# Recognition of a DUF2251 domain by a helical minibinder

A tryptophan lay in a loop of the target, a DUF2251 domain-containing protein, followed by histidine, aspartate and proline. Other loops and several strands completed the site, which was offered a minibinder of 93 residues.

Target sequence: MIGETVRFTASDGKCAIVIEDDGRVGYAYLLDSRGEICGDVWLYNRCPAPDVPEWHDPSGAPFANPLAYVQCCTEFRFPNSSADIDIDWACEDGACLARIFMKKKLVAVLKNGAKPGWALLAKKDGPLAKSLK

Starting binder sequence: SVSLEELREEVEEFKKEVFEVLKKIFEKADDMSPEEEWELIEEVLHVIRKLKALKLRVKFADEEDARKIREILDEAKEEIREELEEIKEKVEQ

The predicted pose of the binder on its target:
Amino acid sequence: MIGETVRFTASDGKCAIVIEDDGRVGYAYLLDSRGEICGDVWLYNRCPAPDVPEWHDPSGAPFANPLAYVQCCTEFRFPNSSADIDIDWACEDGACLARIFMKKKLVAVLKNGAKPGWALLAKKDGPLAKSLK
Amino acid sequence: SVSLEELREEVEEFKKEVFEVLKKIFEKADDMSPEEEWELIEEVLHVIRKLKALKLRVKFADEEDARKIREILDEAKEEIREELEEIKEKVEQ
């Protein structure tokens, strides 16, 4: 996954998930049928979590989530390639929803109109991800 | 696919949004309230999301469309760079 951008298209072609891992952070984007981003979520830091939020400097994007927003999960394992990633598609209230699994563990949920979505590794709701729980 | 005319309009709107965010960052008061700070964060993230969408269009477009989109983005980047330098000069006065 490091240095990769991978696209997963729903079978009906109406939505897609793009996962981008630049070796520092992982992000997912939900695309509608026009290719517009209709949802996004921070997935994980590969870098050490910063003590200070990065989002006050736009040039630092994509941002790592700071330590206060990150939790440990002993069951989480970083993906090595797109083969470790599975997308479970659903429809909720007429809106596209995607559940992202990495090595068979639920890592994130994205929904059309939710910016940000929900992430396993988010300790609490923040601007980059909401907590799954 | 999106028409080049629509894309140029989107990029022009994006440039204006970038200029507004940059001005707020350079001119922000040290005593911003928590609500004002949160609003600025949301504006920053909005700009970042629009930039990402444009970059993804380039990444997944065919070569001809990718070239056209990149040209439009390169023009916008230069205009943003020039405006940033002008803002920096005024702040230093």

All structures and changes in binding described here were computed, not measured. Each candidate was made from the current lead, initially the starting binder.

## 1. Trp38 to Arg, Ile41 to Trp

In binder helix 2, Trp38 rested on target Pro127, and Ile41 on target Trp55, His56 and Pro127. Predicted affinity after these mutations stood below that of the starting binder, which remained the lead. Trp41 kept the same partners, but Arg38 found none, so losing the ring against proline may have mattered.

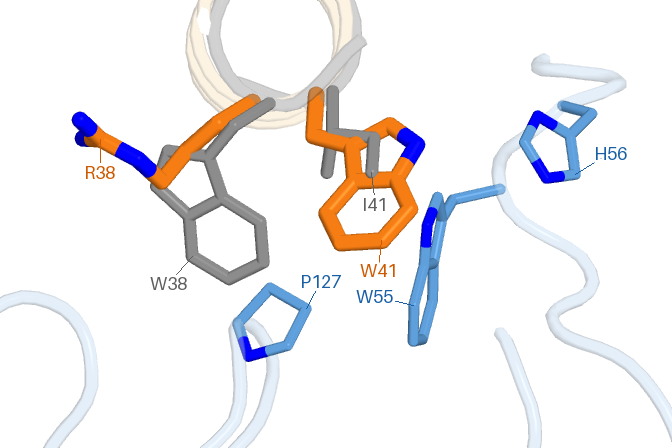
Ile41 to Trp and Trp38 to Arg near target Trp55, His56 and Pro127, with old side chains gray, new ones orange and target residues blue. Dashes in these pictures mark polar contacts in a single prediction; the text follows the consensus of the predictions, so the two can differ.

## 2. Ala53 to Ser, Arg57 to Lys

Further along helix 2, Ala53 touched target Ile37 and Arg57 formed a salt bridge with target Glu36. This candidate showed a predicted gain in affinity and became the current lead. Both interactions survived, and Ser53 added a hydrogen bond to Glu36, a plausible benefit, though neither mutation was tested alone.

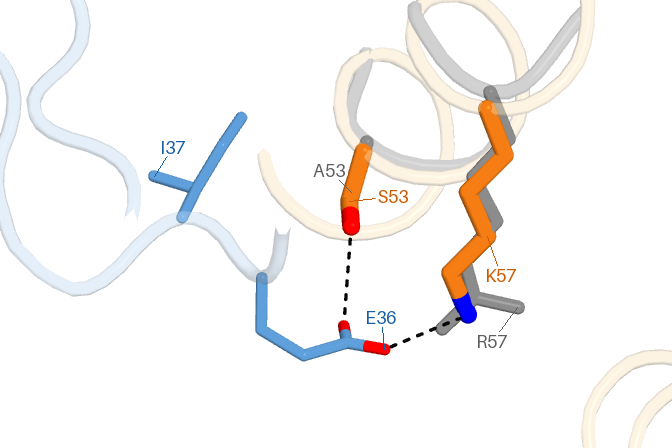
Ala53 to Ser and Arg57 to Lys beside target Glu36 and Ile37.

## 3. Lys15 to Met, Phe19 to His

Neither Lys15 nor Phe19, in binder helix 1, touched the target consistently. Replacing them left a binder predicted to be stronger, and both mutations were kept. Met15 remained unengaged, but His19 met target Ser59. Binder Leu22 and Phe26 replaced Ile25 against target Pro58, Phe26 reached target His56, and binder Glu10 escaped the like charge of target Glu36. The helix had perhaps found a better seat.

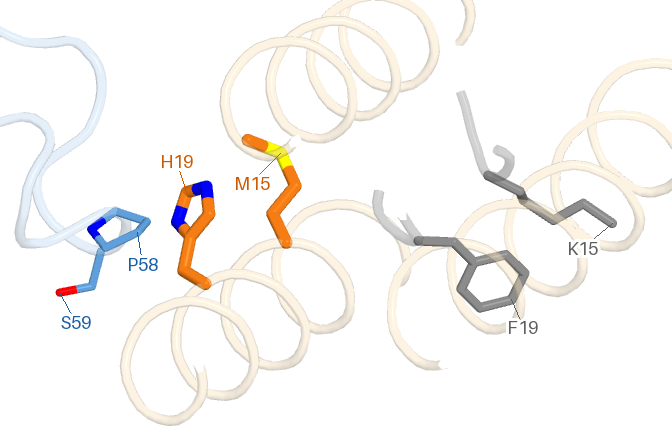
Phe19 to His and Lys15 to Met with target Pro58 and Ser59, the old binder laid onto the new pose.

## 4. Arg49 to His, Lys52 to Ser

In helix 2, Arg49 paired with target Asp40 and touched Lys115, while binder Lys52 paired with target Glu20 and lay against Tyr29 and Ile37. When both were replaced, the modelled complex was far weaker, and the candidate was dropped. His49 retained only packing against Asp40, and Ser52 against Tyr29. Losing the salt bridges was the likely cost.

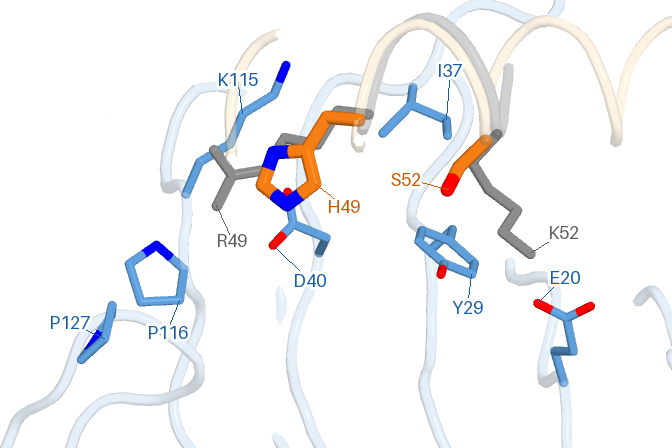
Arg49 to His and Lys52 to Ser near target Glu20, Tyr29 and Asp40.

## 5. Glu37 to Tyr, Arg49 to Glu, Lys52 to Ile, Phe60 to Asp

Arg49 and Lys52 held those same bridges. Flanking them in helix 2, Glu37 hydrogen-bonded to target His56, and Phe60 covered target Thr5, Arg7 and Val18. Computed affinity fell far below that of the current lead. The pose shifted, Tyr37 and Asp60 disengaged, and Ile52 kept packing without a bridge. Glu49 paired with target Lys115 but faced the like charge of Asp40. Charge mismatch and lost packing probably combined.

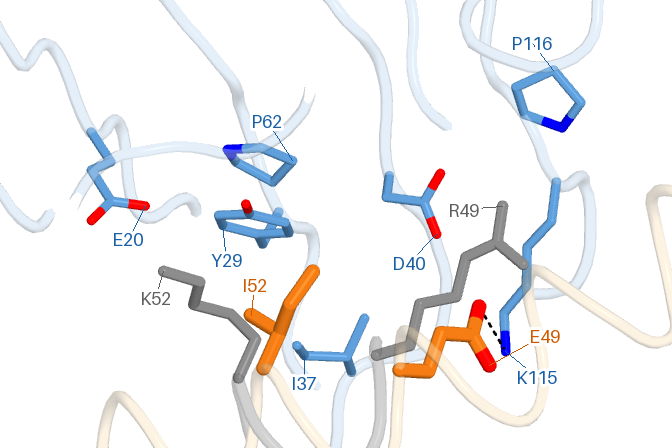
Arg49 to Glu and Lys52 to Ile near target Glu20, Asp40 and Lys115.

## 6. Ile41 to Gln

Binder Ile41 leaned on target Trp55. Assessed against the target, the glutamine candidate showed a predicted loss in affinity. Gln41 kept that contact and added a hydrogen bond to Trp55, while binder Glu37 stopped packing against target His56. The new bond may not have repaid the cost of removing water from an amide.

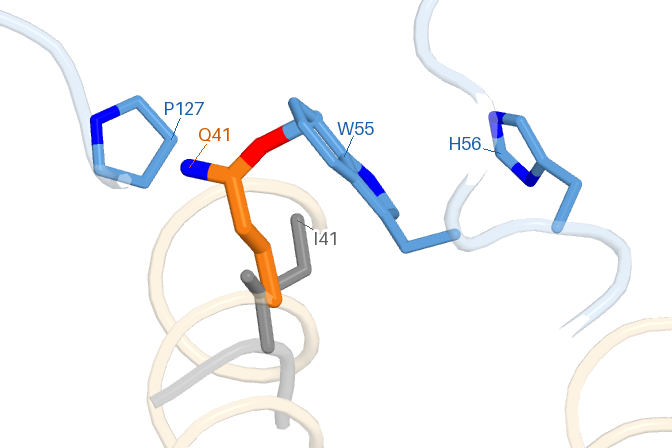
Ile41 to Gln beside target Trp55, His56 and Pro127.

## 7. Glu42 to Met

Glu42, in helix 2, had no lasting partner on the target. Its mutation made the binder stronger in the model and was carried forward. Met42 settled against target Pro127, suggesting that a flexible, nonpolar chain usefully extended the packing around this ring.

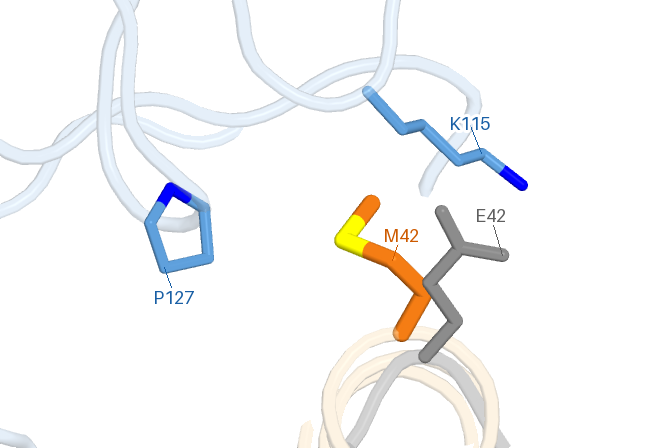
Glu42 to Met near target Lys115 and Pro127.

## 8. Ile41 to Phe

In the new lead, Ile41 touched target Trp55 and Pro127. With phenylalanine introduced, the predicted complex was weaker, so isoleucine stayed. Phe41 additionally reached target Phe63, but binder Leu45 lost target Pro127 and Leu128. The larger ring apparently gained contact at its neighbour's expense.

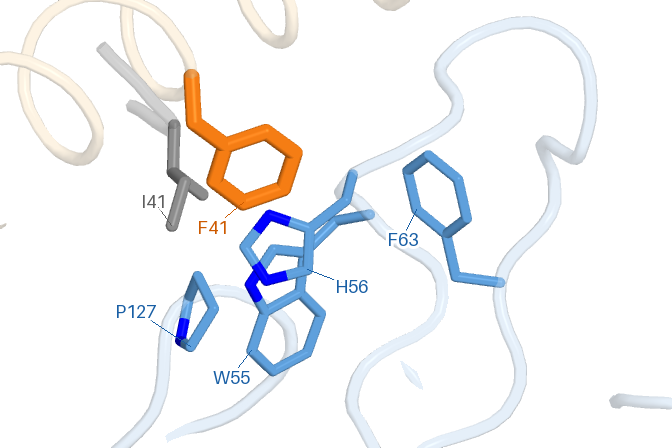
Ile41 to Phe among target Trp55, Phe63 and Pro127.

## 9. Leu56 to Gln

Leu56, in helix 2, sat against Val18 on a target strand. Predicted affinity after the mutation stood far below that of the current lead. Gln56 only grazed target Thr5, Val18 and Glu20. Binder Phe60 lost Val18, and binder Lys57 lost a hydrogen bond to the target's Arg34 backbone. Despite new contacts from binder Lys52 and Lys59, the amide seemed to disrupt a hydrophobic cluster.

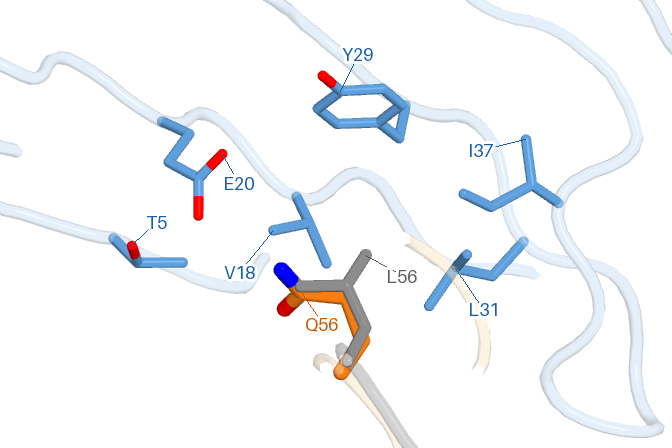
Leu56 to Gln near target Thr5, Val18 and Glu20.

## 10. Lys23 to Glu, Val91 to Ala

Lys23, in helix 1, brushed target Asp57 and Pro58, while Val91, in helix 3, had no regular target contact. This candidate registered a computed loss in affinity and was set aside. Glu23 hydrogen-bonded to target Ser59 but brought negative charge near Asp57. Repulsion was a plausible cause, although Ala91, still unengaged, could have acted indirectly.

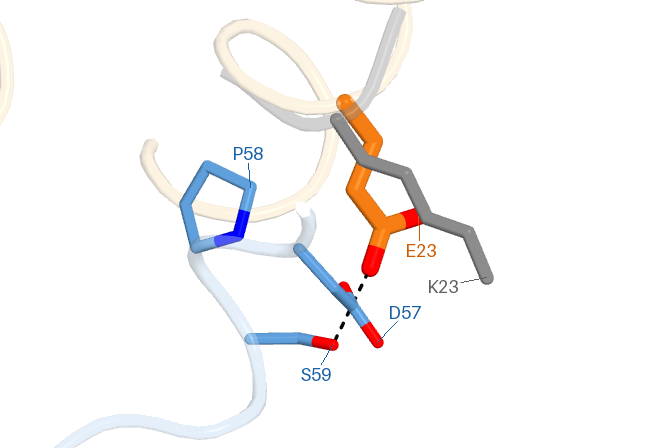
Lys23 to Glu beside target Asp57, Pro58 and Ser59.

## 11. Trp38 to Phe, Ser53 to Ala, Leu56 to Ile, Lys57 to Ala

Along helix 2, Trp38 covered target Gly126 and Pro127, and Leu56 touched target Val18. Ser53 and Lys57 hydrogen-bonded to the target backbone at Ile37 and Arg34 respectively, with Lys57 also bridging to Glu36. The mutations left a binder expected to be weaker. Ile56 added target Tyr29, but Phe38 and Ala57 disengaged, and Ala53 kept only packing. These losses presumably outweighed the addition.

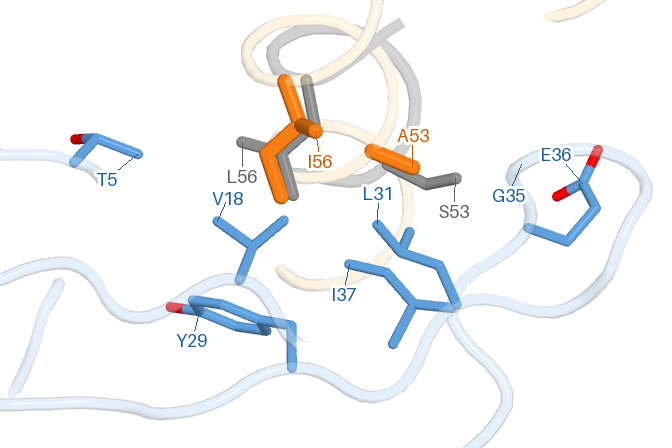
Leu56 to Ile and Ser53 to Ala near target Val18, Tyr29 and Ile37.

## 12. Leu22 to Val, Glu37 to Asp, Trp38 to Asn, Phe60 to Tyr

Binder Leu22 touched target Pro58, Glu37 bonded to target His56, Trp38 covered target Gly126 and Pro127, and Phe60 spanned target Thr5, Arg7 and Val18. When all were replaced, the modelled complex was much weaker. Asp37 preserved its hydrogen bond, but Val22 and Asn38 lost contact and Tyr60 retained only Arg7. Helix 1 reverted to its starting contacts. Diminished packing across the site was the likely explanation.

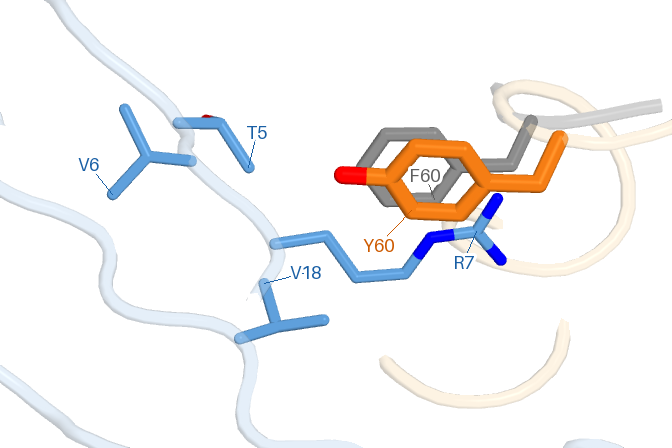
Phe60 to Tyr near target Thr5, Arg7 and Val18.

## 13. Glu12 to Leu

Glu12, in helix 1, made no persistent target contact. Predicted affinity afterwards stood about level with that of the current lead, which was retained. Leu12 found no partner either, consistent with a position outside the interface.

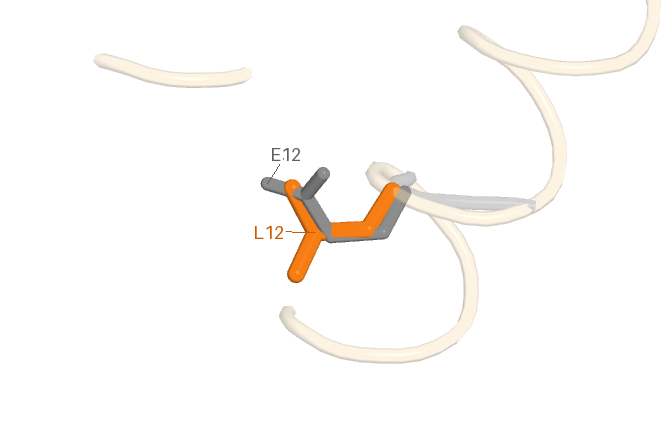
Glu12 to Leu, with no target residue near enough to draw.

## 14. Phe26 to Gln, Ile48 to Leu, Asp65 to Glu, Lys88 to Glu

Phe26, in helix 1, lay against target His56 and Pro58, and Ile48, in helix 2, against target Ala61 and Phe63. Asp65 and Lys88, in helix 3, lacked target partners. The candidate showed a predicted gain in affinity and became the current lead. Gln26 kept its predecessor's partners and hydrogen-bonded to the target's Trp55 backbone. Leu48 touched only Phe63, and both glutamates stayed unengaged. Binder Lys23 gained packing on Pro58 as Val44 loosened, and binder Glu37 lost its hydrogen bond. The backbone bond may have helped, but no mutation was isolated.

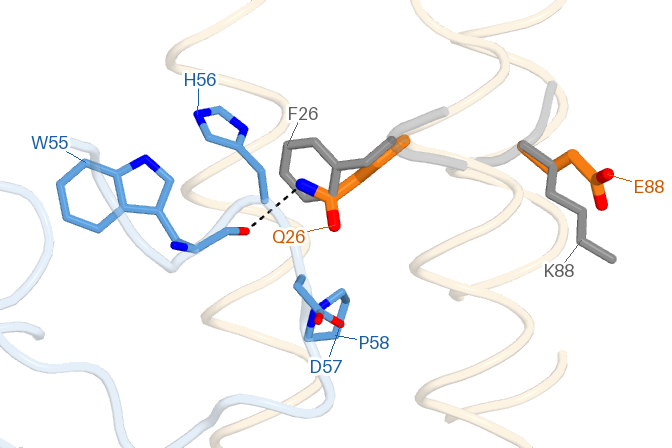
Phe26 to Gln and Lys88 to Glu, shown with target Trp55, His56 and Pro58.

## 15. Val44 to Trp, Lys52 to Phe, Leu56 to Met, Lys57 to Arg

In helix 2, Val44 skimmed target Pro58, Leu56 touched target Val18, Tyr29 and Ile37, and Lys52 and Lys57 bridged to target Glu20 and Glu36 respectively. The mutations left the binder far weaker by prediction and were discarded. Trp44 pressed against target His56 and Pro58, and Arg57 preserved lysine's interactions. However, Phe52 could form no bridge, Met56 touched only target Thr5, and binder Gln26 shifted its backbone bond to His56. The lost strand contacts probably dominated.

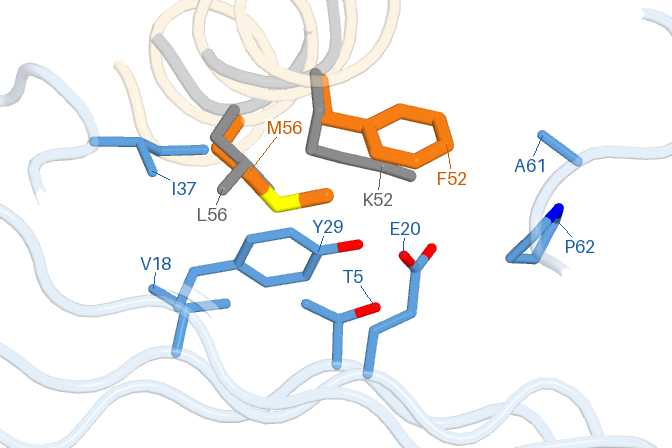
Lys52 to Phe and Leu56 to Met near target Thr5, Val18, Glu20 and Tyr29.

## 16. His19 to Glu, Lys23 to Arg, Arg49 to Lys, Leu56 to Ala

Binder His19 touched target Pro58 and Ser59, binder Lys23 and Arg49 bridged to target Asp57 and Asp40 respectively, and Leu56 covered the patch around target Val18. When these mutations were introduced, the predicted complex was far weaker. The binder could not be placed reliably, so no contacts explained the result, although trimming Leu56 may have contributed.

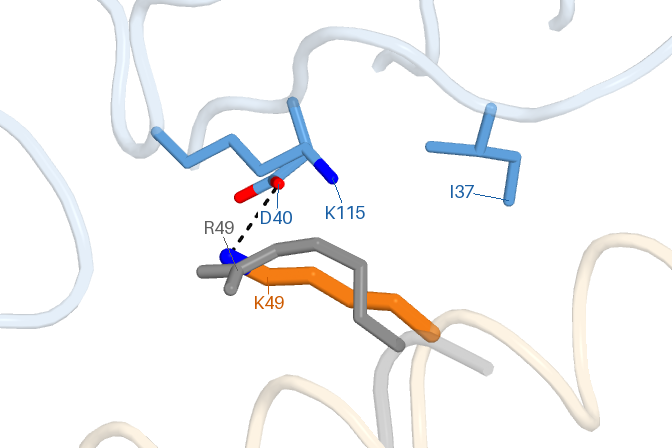
Arg49 to Lys with target Ile37, Asp40 and Lys115.

## What the target asked of a binder

Candidate 14 was the best overall, with a confidently modelled interface and predicted binding far better than at the start. It combined the mutations of candidates 2, 3, 7 and 14.

Final binder sequence: SVSLEELREEVEEFMKEVHEVLKKIQEKADDMSPEEEWELIMEVLHVLRKLKSLKLKVKFADEEEARKIREILDEAKEEIREELEEIEEKVEQ

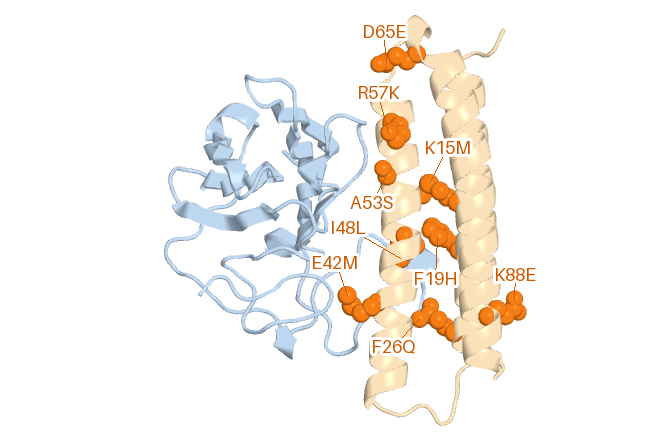
The final complex, with the target pale blue, the binder pale orange and side chains that differ from the start as orange spheres.

The predictions favored two nonpolar patches on binder helix 2. Trp38, Ile41, Met42, Leu45 and Leu48 covered the region of target Trp55, Phe63 and Pro127, while binder Leu56 and Phe60 covered the strands around target Val18. Single mutations supported isoleucine at 41, methionine at 42 and especially leucine at 56; the other preferences rested on combined mutations.

The favored designs also set long, positive side chains against acids: binder Lys23, Arg49, Lys52 and Lys57 met target Asp57, Asp40, Glu20 and Glu36 respectively. Polar Gln26 and Ser53 bonded to the target backbone, while binder His19 and Leu22 rested on target Pro58.

The predictions argued against a bulky ring or an amide at binder position 41, an amide at 56, smaller residues at 38, an acid at 23, and loss of positive charge at 49 and 52. A new contact generally did not pay when it displaced established packing or a salt bridge.